Researcher: The target is the PapB/FocB family fimbrial expression transcriptional regulator from Escherichia.

Target sequence: MQARYFELILELTPVYSERVIDALRDFLVMGVNRKEACFRNDVSLAYFSIVLKKFKHAESVVYKIHNNHAEDIDELPYIRRVFLTKKKTGEDRWI

Starting binder: SDFFDEDEDLAEYALLAAAYVRTQPASSFSAEDIEALRELLDRGERAAERELRREGLADDPRARRIMERRFERAREIVEEKDRERRRAAQ

Predicted structure:
């Protein structure tokens, strides 16, 4: 994947550790295999799988937005309901 | 008991909400929606700070700058949308 594209998607992720970001870049941009990318950067394979899933999720949201499938983004209906419910009552979000 | 109990999920949802806001027409948002988005981003950043501490990164200035920059950019998106909304009302 292109380095500029990687950096754009990364900004939407909850990944903040430089060693984890470097492992993701090695794998996705530089084509380093998963085991070597994790070993070089002192990242467990299990944790790398979790953060790679978060990266792929952010990528899927961007894809849906750009291809005019915004209604298919599950999180956005929750966000609107949470805003309205929480603001009105100060109790459970789903009143 | 609710969808936003986990700090990591809340931080991610806040950033994704801002990305969605950028793609939508200003007419989609009321003043109340803008204020709710501001609150979501505040909550998301606080959740992200808790996650930084949980990961042992609270004293890492690079990790802190990365997190802060992401929420700063997300707030800029919301504020620009609010300005667009207000201009369209004239």
């Amino acid at each position: 994947m292109q380095a500029r594209y990687f950096e754009l998607i990364l900004e939407l992720t909850p990944v903040y550790s430089e060693r984890v970001i470097d492992a993701l870049r090695d794998f996705l941009v530089m084509g380093v295999n998963r085991k070597e990318a994790c070993f070089r950067n002192d990242v467990s394979l299990a944790y790398f799988s979790i953060v790679l899933k978060k990266f792929k999720h952010a990528e899927s949201v961007v894809y849906k937005i750009h291809n005019n499938h915004a209604e298919d983004i599950d999180e956005l209906p929750y966000i609107r309901r949470v805003f309205l419910t929480k603001k009105k009552t100060g109790e459970d979000r789903w009143i | 008991s609710d969808f936003f109990d986990e700090d990591e999920d809340l931080a991610e949802y806040a950033l994704l909400a801002a990305a969605y806001v950028r793609t939508q027409p200003a007419s989609s948002f009321s003043a109340e929606d803008i204020e709710a988005l501001r609150e979501l981003l505040d909550r998301g950043e606080r959740a992200a700070e808790r996650e930084l501490r949980r990961e042992g990164l609270a004293d890492d200035p690079r990790a802190r700058r990365i997190m802060e920059r992401r929420f700063e950019r997300a707030r800029e998106i919301v504020e620009e949308k609010d300005r667009e909304r207000r201009r369209a009302a004239q």

Modeller: Every structure and binding outcome here comes from computation, not from measurement.

Researcher: What do the binder changes p.Glu32Asp, p.Ala36Pro and p.Arg62Pro do in the first round?

Modeller: The variant ranks about the same, so the start remains the best design so far. The pose shifts, position 36 loses target Phe83, and Pro62 touches target Glu18 without arginine's salt bridge. Position 32 stays unengaged.

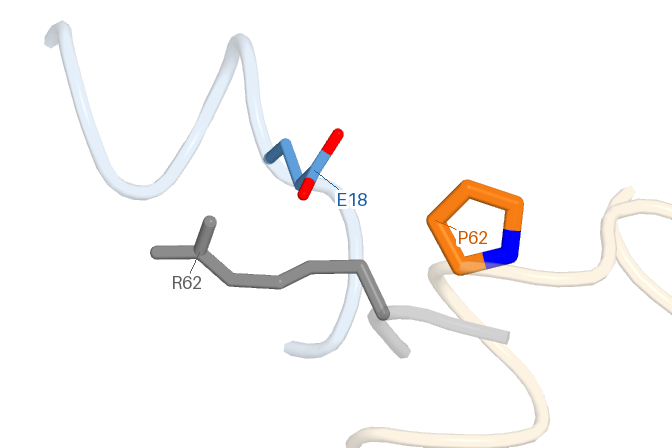
The change p.Arg62Pro near target Glu18, with the old side chain gray, the new one orange and target residues blue. The close-ups each come from a single predicted structure, whose polar contacts are dashed; only those that persist from model to model count as bonds in the text.

Researcher: And p.Arg43Ile?

Modeller: It is a poorer predicted binder and is dropped. The variant cannot be placed reliably, yet Arg43, in binder helix 2, has no lasting target contact to explain that.

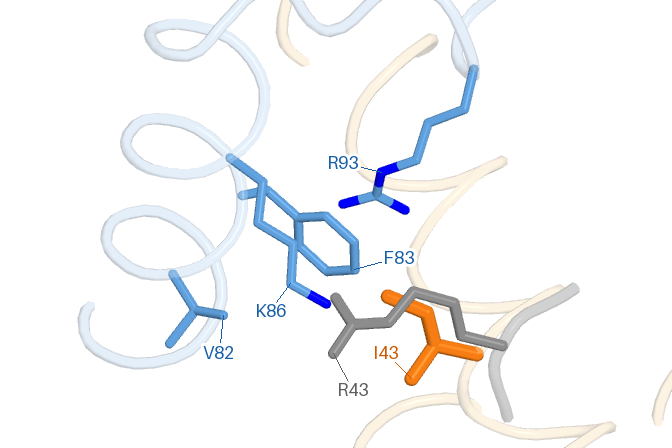
The change p.Arg43Ile with target Val82, Phe83, Lys86 and Arg93.

Researcher: What about p.Glu51Gln, in the same helix?

Modeller: Predicted affinity increases greatly, and the change is kept. The glutamate has no steady partner, whereas glutamine rests against target Tyr16 and hydrogen-bonds to the backbone of target Pro14. A neutral side chain probably suits this ring and backbone better than a negative one.

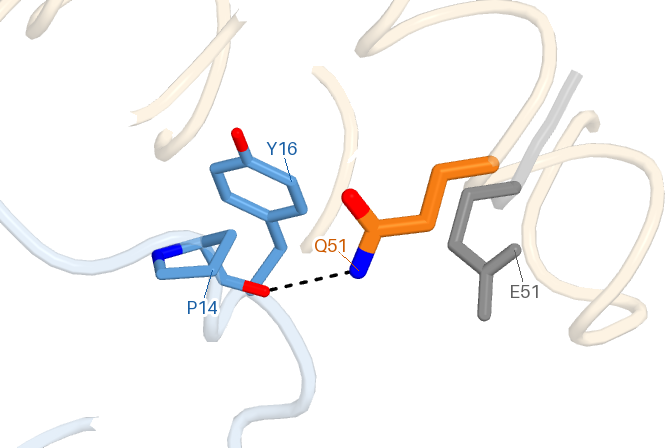
The change p.Glu51Gln beside target Pro14 and Tyr16.

Researcher: How does p.Arg70Ile fare, in helix 3?

Modeller: It ranks far lower, so Arg70 stays. The arginine lies against target Glu11 and Tyr16 and hydrogen-bonds to the target backbone at Thr13 and Val15. Isoleucine's side chain cannot donate such bonds, which may be why no reliable complex emerges.

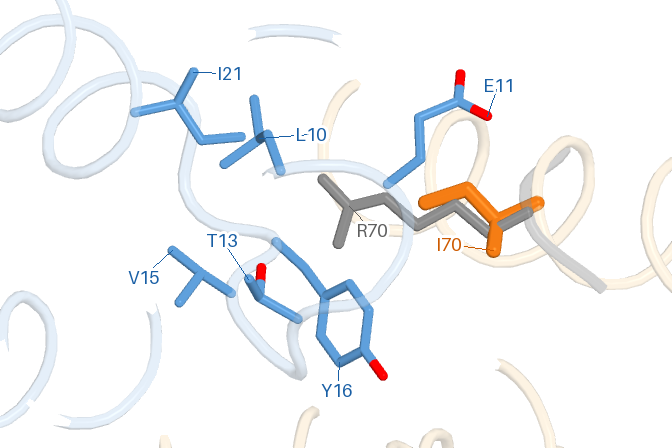
The change p.Arg70Ile, laid onto the earlier pose, with target Thr13, Val15 and Tyr16.

Researcher: What happens with p.Ala17Met and p.Leu40Ile?

Modeller: Predicted affinity is about level, and neither is kept. Met17 firms up alanine's faint contact with target Ile79, while position 40 trades target Val82 for Phe83. Rearranging these hydrophobic contacts brings no clear gain.

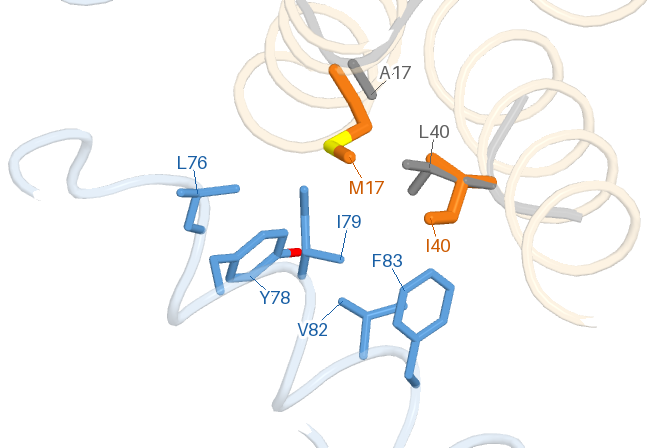
The changes p.Ala17Met and p.Leu40Ile with target Ile79, Val82 and Phe83.

Researcher: And p.Tyr20Trp, in helix 1?

Modeller: The ranking hardly moves, so Tyr20 stays. Tryptophan keeps tyrosine's contact with target Ile65 and also reaches target Phe83. The larger ring appears to be tolerated without helping.

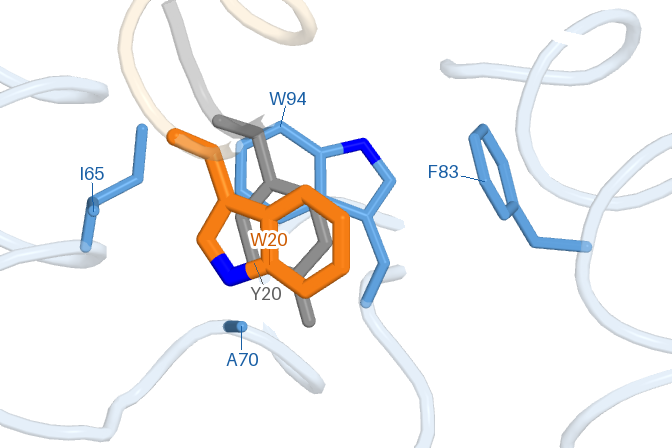
The change p.Tyr20Trp with target Ile65 and Phe83.

Researcher: What comes of p.Ala11Glu, p.Arg62Tyr and p.Arg73Gln?

Modeller: Predicted affinity decreases, and all are discarded. Binder Glu11 gains contact with target Pro14, but positions 62 and 73 lose their salt bridges to target Glu18 and Glu11, respectively. Those losses may outweigh a new bridge from binder Arg70 to target Glu11, though no single change can be blamed.

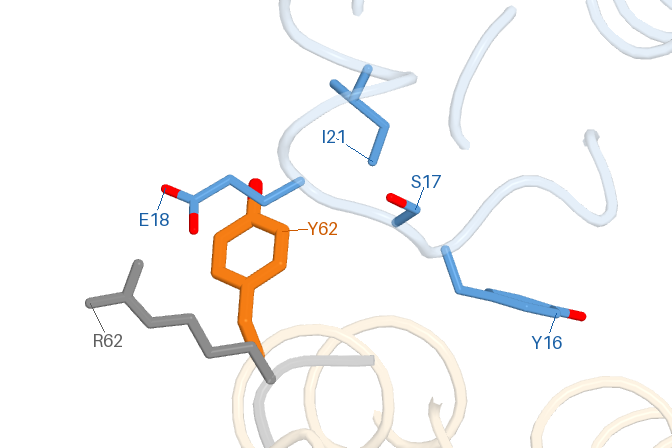
The change p.Arg62Tyr near target Ser17, Glu18 and Ile21.

Researcher: How about p.Phe4Tyr, p.Glu12Asp and p.Ser28Phe?

Modeller: This variant ranks lower and is set aside. Loop positions 4 and 28 have no steady partners before or after. The shorter Asp12 still meets target Pro14 but loses glutamate's hydrogen bond to target His57, a possible contributor.

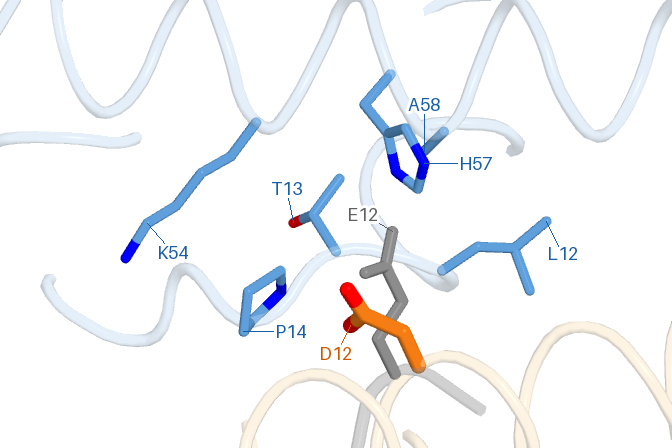
The change p.Glu12Asp with target Pro14, Lys54 and His57.

Researcher: And p.Glu55Ala alone?

Modeller: It is a poorer predicted binder, so Glu55 remains in helix 2. Alanine cannot make its hydrogen bond to target Tyr47, and binder Gln51 also loses target Tyr16. A new salt bridge from binder Arg43 to target Asp92 apparently fails to compensate.

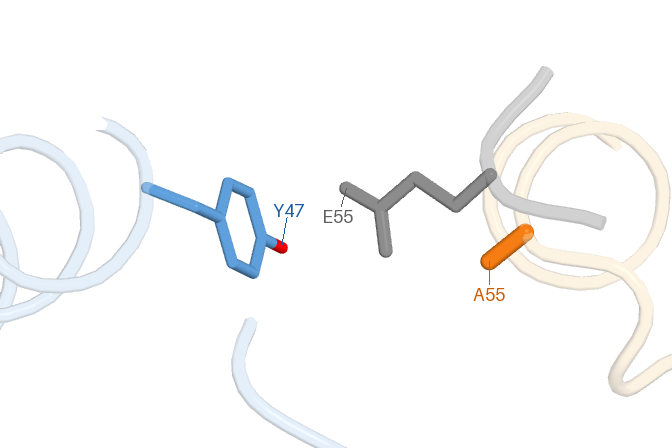
The change p.Glu55Ala beside target Tyr47.

Researcher: What does p.Tyr20Ile do?

Modeller: Predicted affinity decreases, and tyrosine is retained. The binder repositions, with residue 20 leaving target Ile65 for Ile73 and Leu76, and binder Tyr13 losing target Glu75 and Ile79. Since tryptophan is tolerated, an aromatic ring here may help hold the pose.

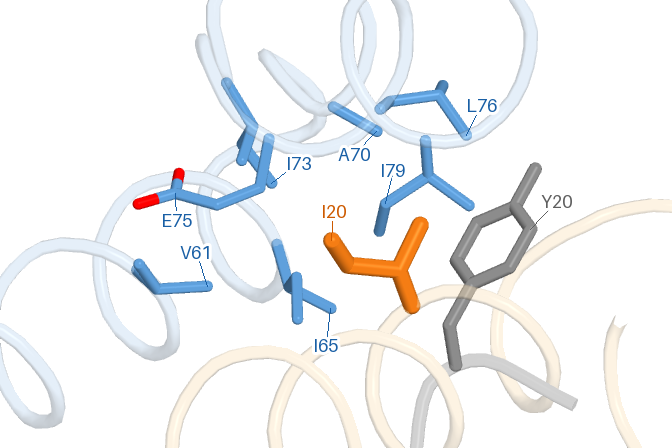
The change p.Tyr20Ile with target Ile65, Ile73 and Leu76.

Researcher: And p.Leu16Phe, one helical turn away?

Modeller: It ranks higher and becomes the best design so far. Leucine touches target Leu12 and Val61; phenylalanine keeps both and adds target His57, Ala58 and Glu75. In this setting, the broad ring seems to cover the surface more fully. Binder Glu12 also gains a salt bridge to target Lys54.

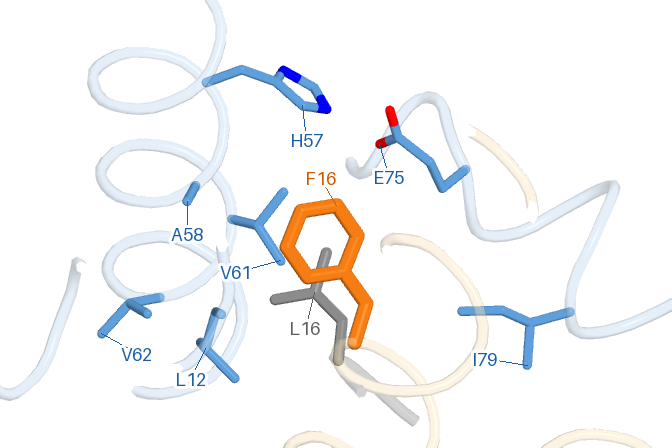
The change p.Leu16Phe among target Leu12, His57, Ala58 and Val61.

Researcher: What about a round combining p.Glu8Phe, p.Leu52Phe and p.Arg70Trp?

Modeller: Predicted affinity decreases sharply, and none is kept. Beforehand, binder Glu8 meets target Pro14, binder Leu52 meets target Tyr16, and binder Arg70 bonds to the target backbone. Afterwards the placement is too uncertain to read. Losing Arg70 is a plausible cause, given the isoleucine result, but the other changes may contribute.

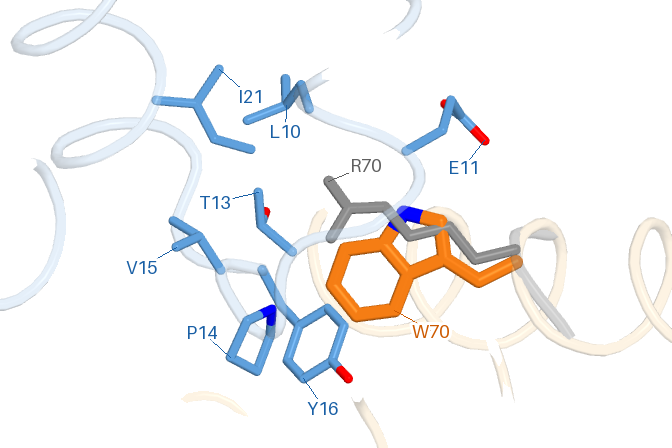
The change p.Arg70Trp, laid onto the earlier pose, with target Thr13, Val15 and Tyr16.

Researcher: How do p.Ala17Leu and p.Tyr20Met fare?

Modeller: The pair ranks far lower and is dropped. Leu17 keeps target Ile79 and adds target Phe83, but Met20 only grazes target Ala70, where tyrosine sits closely. The salt bridge from binder Glu12 to target Lys54 also goes. This fits an aromatic preference at position 20 without isolating it.

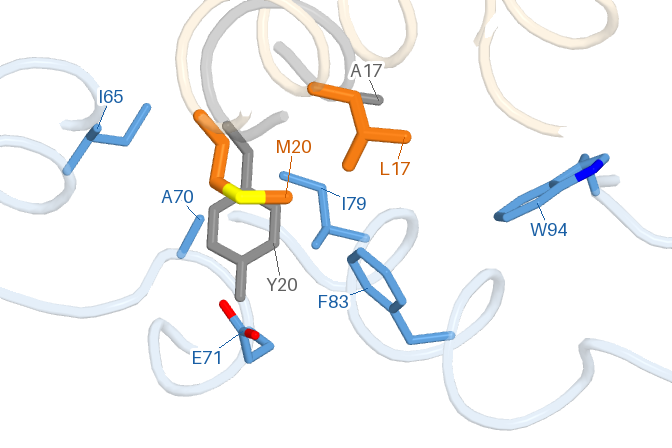
The changes p.Tyr20Met and p.Ala17Leu with target Ile65, Ala70, Ile79 and Phe83.

Researcher: And p.Met67Ile, in helix 3?

Modeller: It is a comparable predicted binder, so Met67 stays. Both side chains lean on target Tyr16, suggesting that either aliphatic shape serves.

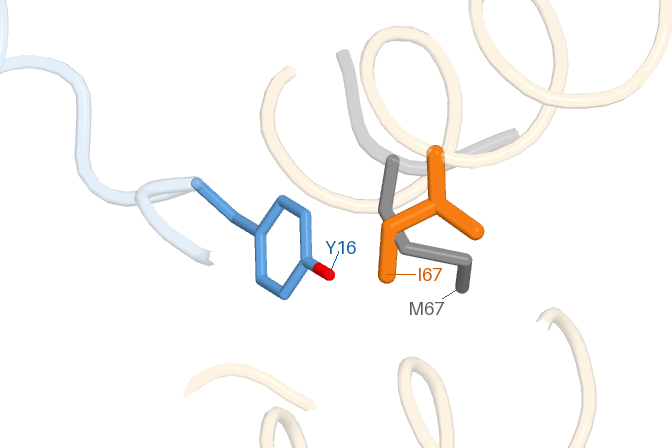
The change p.Met67Ile beside target Tyr16.

Researcher: What follows from p.Glu12Phe with p.Tyr13Leu?

Modeller: Predicted affinity increases, and both carry forward. Position 12 exchanges its salt bridge to target Lys54 for hydrophobic contacts with target Leu12, Ala58 and Val61. Position 13 keeps target Tyr78 and swaps target Glu75 for Ile79 and Trp94. The pose moves, and binder Ser1 hydrogen-bonds to target His57. Burying more nonpolar surface may explain the pair's gain.

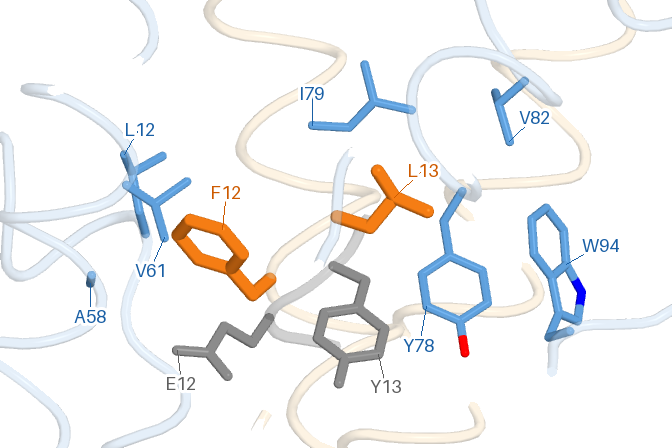
The changes p.Tyr13Leu and p.Glu12Phe with target Leu12, Ala58, Val61, Tyr78 and Trp94.

Researcher: Then p.Leu13Tyr, p.Phe16Leu and p.Gln51Val?

Modeller: Together they give a better predicted binder, now the best design so far. The restored Tyr13 leaves target Tyr78 and Ile79 for Val61, keeping Trp94. The restored Leu16 leaves target Val62 and Ile79 for Phe83, keeping Ile65. Val51 retains target Tyr16 without glutamine's hydrogen bond. With binder Phe12 now covering the patch around target Leu12, a ring at 16 may be unnecessary, but the changes cannot be credited separately.

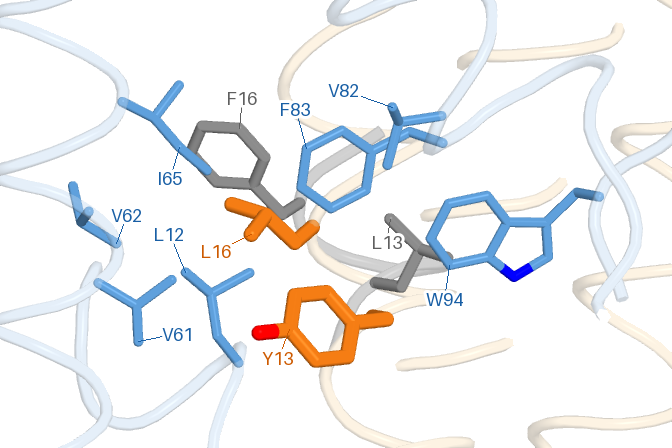
The changes p.Leu13Tyr and p.Phe16Leu with target Val61, Ile65, Phe83 and Trp94.

Researcher: What does p.Glu32Asp do by itself?

Modeller: Predicted affinity is essentially unchanged, and Glu32 stays. Glutamate has no steady partner and aspartate merely brushes target Arg93, so this helix 2 position looks peripheral.

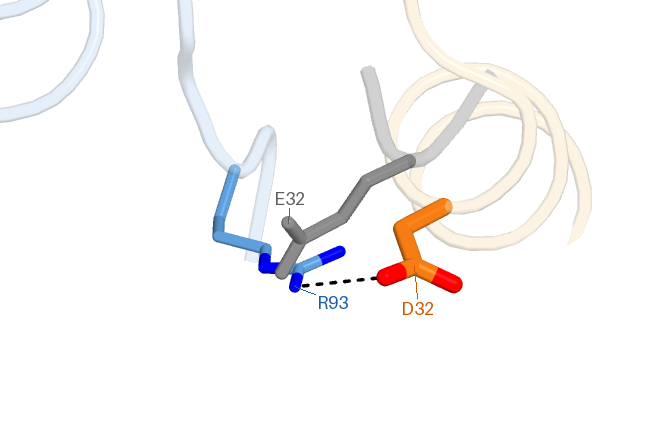
The change p.Glu32Asp near target Arg93.

Researcher: And p.Ser1Tyr, p.Phe4Leu and p.Met67Trp?

Modeller: The result is a far poorer predicted binder, and it is discarded. The changes replace Ser1, which bonds to target His57; Phe4, which touches target Pro14, Lys54 and His57; and Met67, beside target Tyr16. Tryptophan might crowd that tyrosine, but without a dependable pose the cause is unresolved.

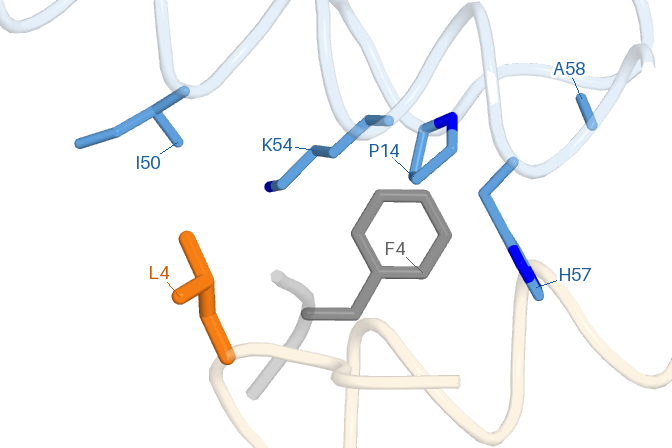
The change p.Phe4Leu with target Pro14, Lys54 and His57.

Researcher: What about p.Ala17Leu, p.Arg43Trp and p.Ala63Val?

Modeller: They rank much lower and are not kept. Leu17 gains target Phe83, position 43 remains unengaged, and Val63 touches target Tyr16 as alanine does. The binder shifts, however, and its Glu8, Tyr13 and Val51 lose contacts with target Lys54, Trp94 and Tyr16, respectively. Added bulk may be displacing it.

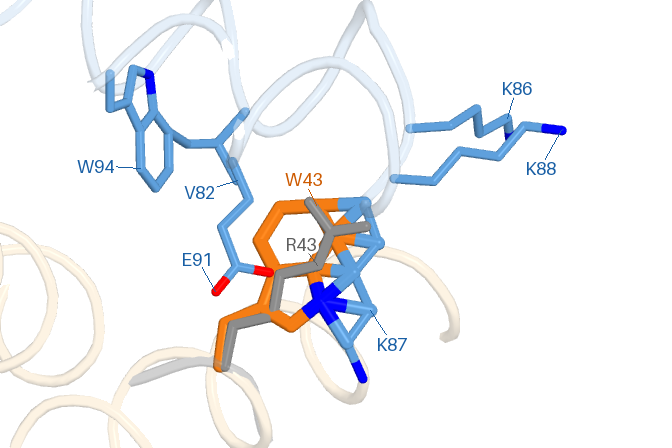
The change p.Arg43Trp, with the old binder laid onto the new pose, near target Val82, Lys86 and Trp94.

Researcher: Which design is best overall?

Modeller: The one from round sixteen, which ranks far higher than the start and has a confidently predicted interface. Its net changes are p.Glu12Phe and p.Glu51Val.

Final sequence: SDFFDEDEDLAFYALLAAAYVRTQPASSFSAEDIEALRELLDRGERAAERVLRREGLADDPRARRIMERRFERAREIVEEKDRERRRAAQ

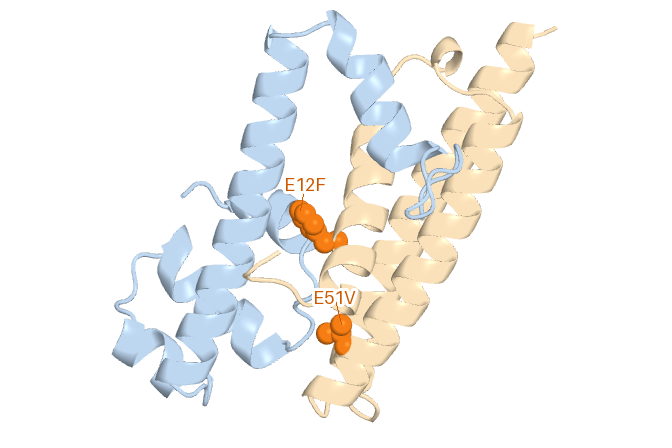
The whole final complex, target pale blue and binder pale orange, with side chains that differ from the start as orange spheres.

Researcher: What does this target want from a binder?

Modeller: The predictions favor an uncharged, largely aliphatic cradle for target Tyr16, made by binder Ala48, Val51, Leu52, Leu57, Ala63, Ile66 and Met67. Around it, they favor binder Arg70 bonding to the target backbone and binder Glu55 bonding to target Tyr47. Binder Arg62 and Arg73 pair with target glutamates, though their individual value is unclear.

On helix 1, they favor a phenylalanine against target Leu12, Ala58 and Val61, supplied by position 12 in the final design, with binder Tyr13 and Leu16 covering neighbouring hydrophobic surface.

They argue against replacing binder Arg70, trimming Glu55 to alanine, leaving glutamate at 51, or putting isoleucine at 43. An aromatic residue at 20 looks safer than an aliphatic one, although it lacks a steady contact in the final pose. Extra bulk around target Tyr16 also warrants caution, but that evidence comes only from combined changes.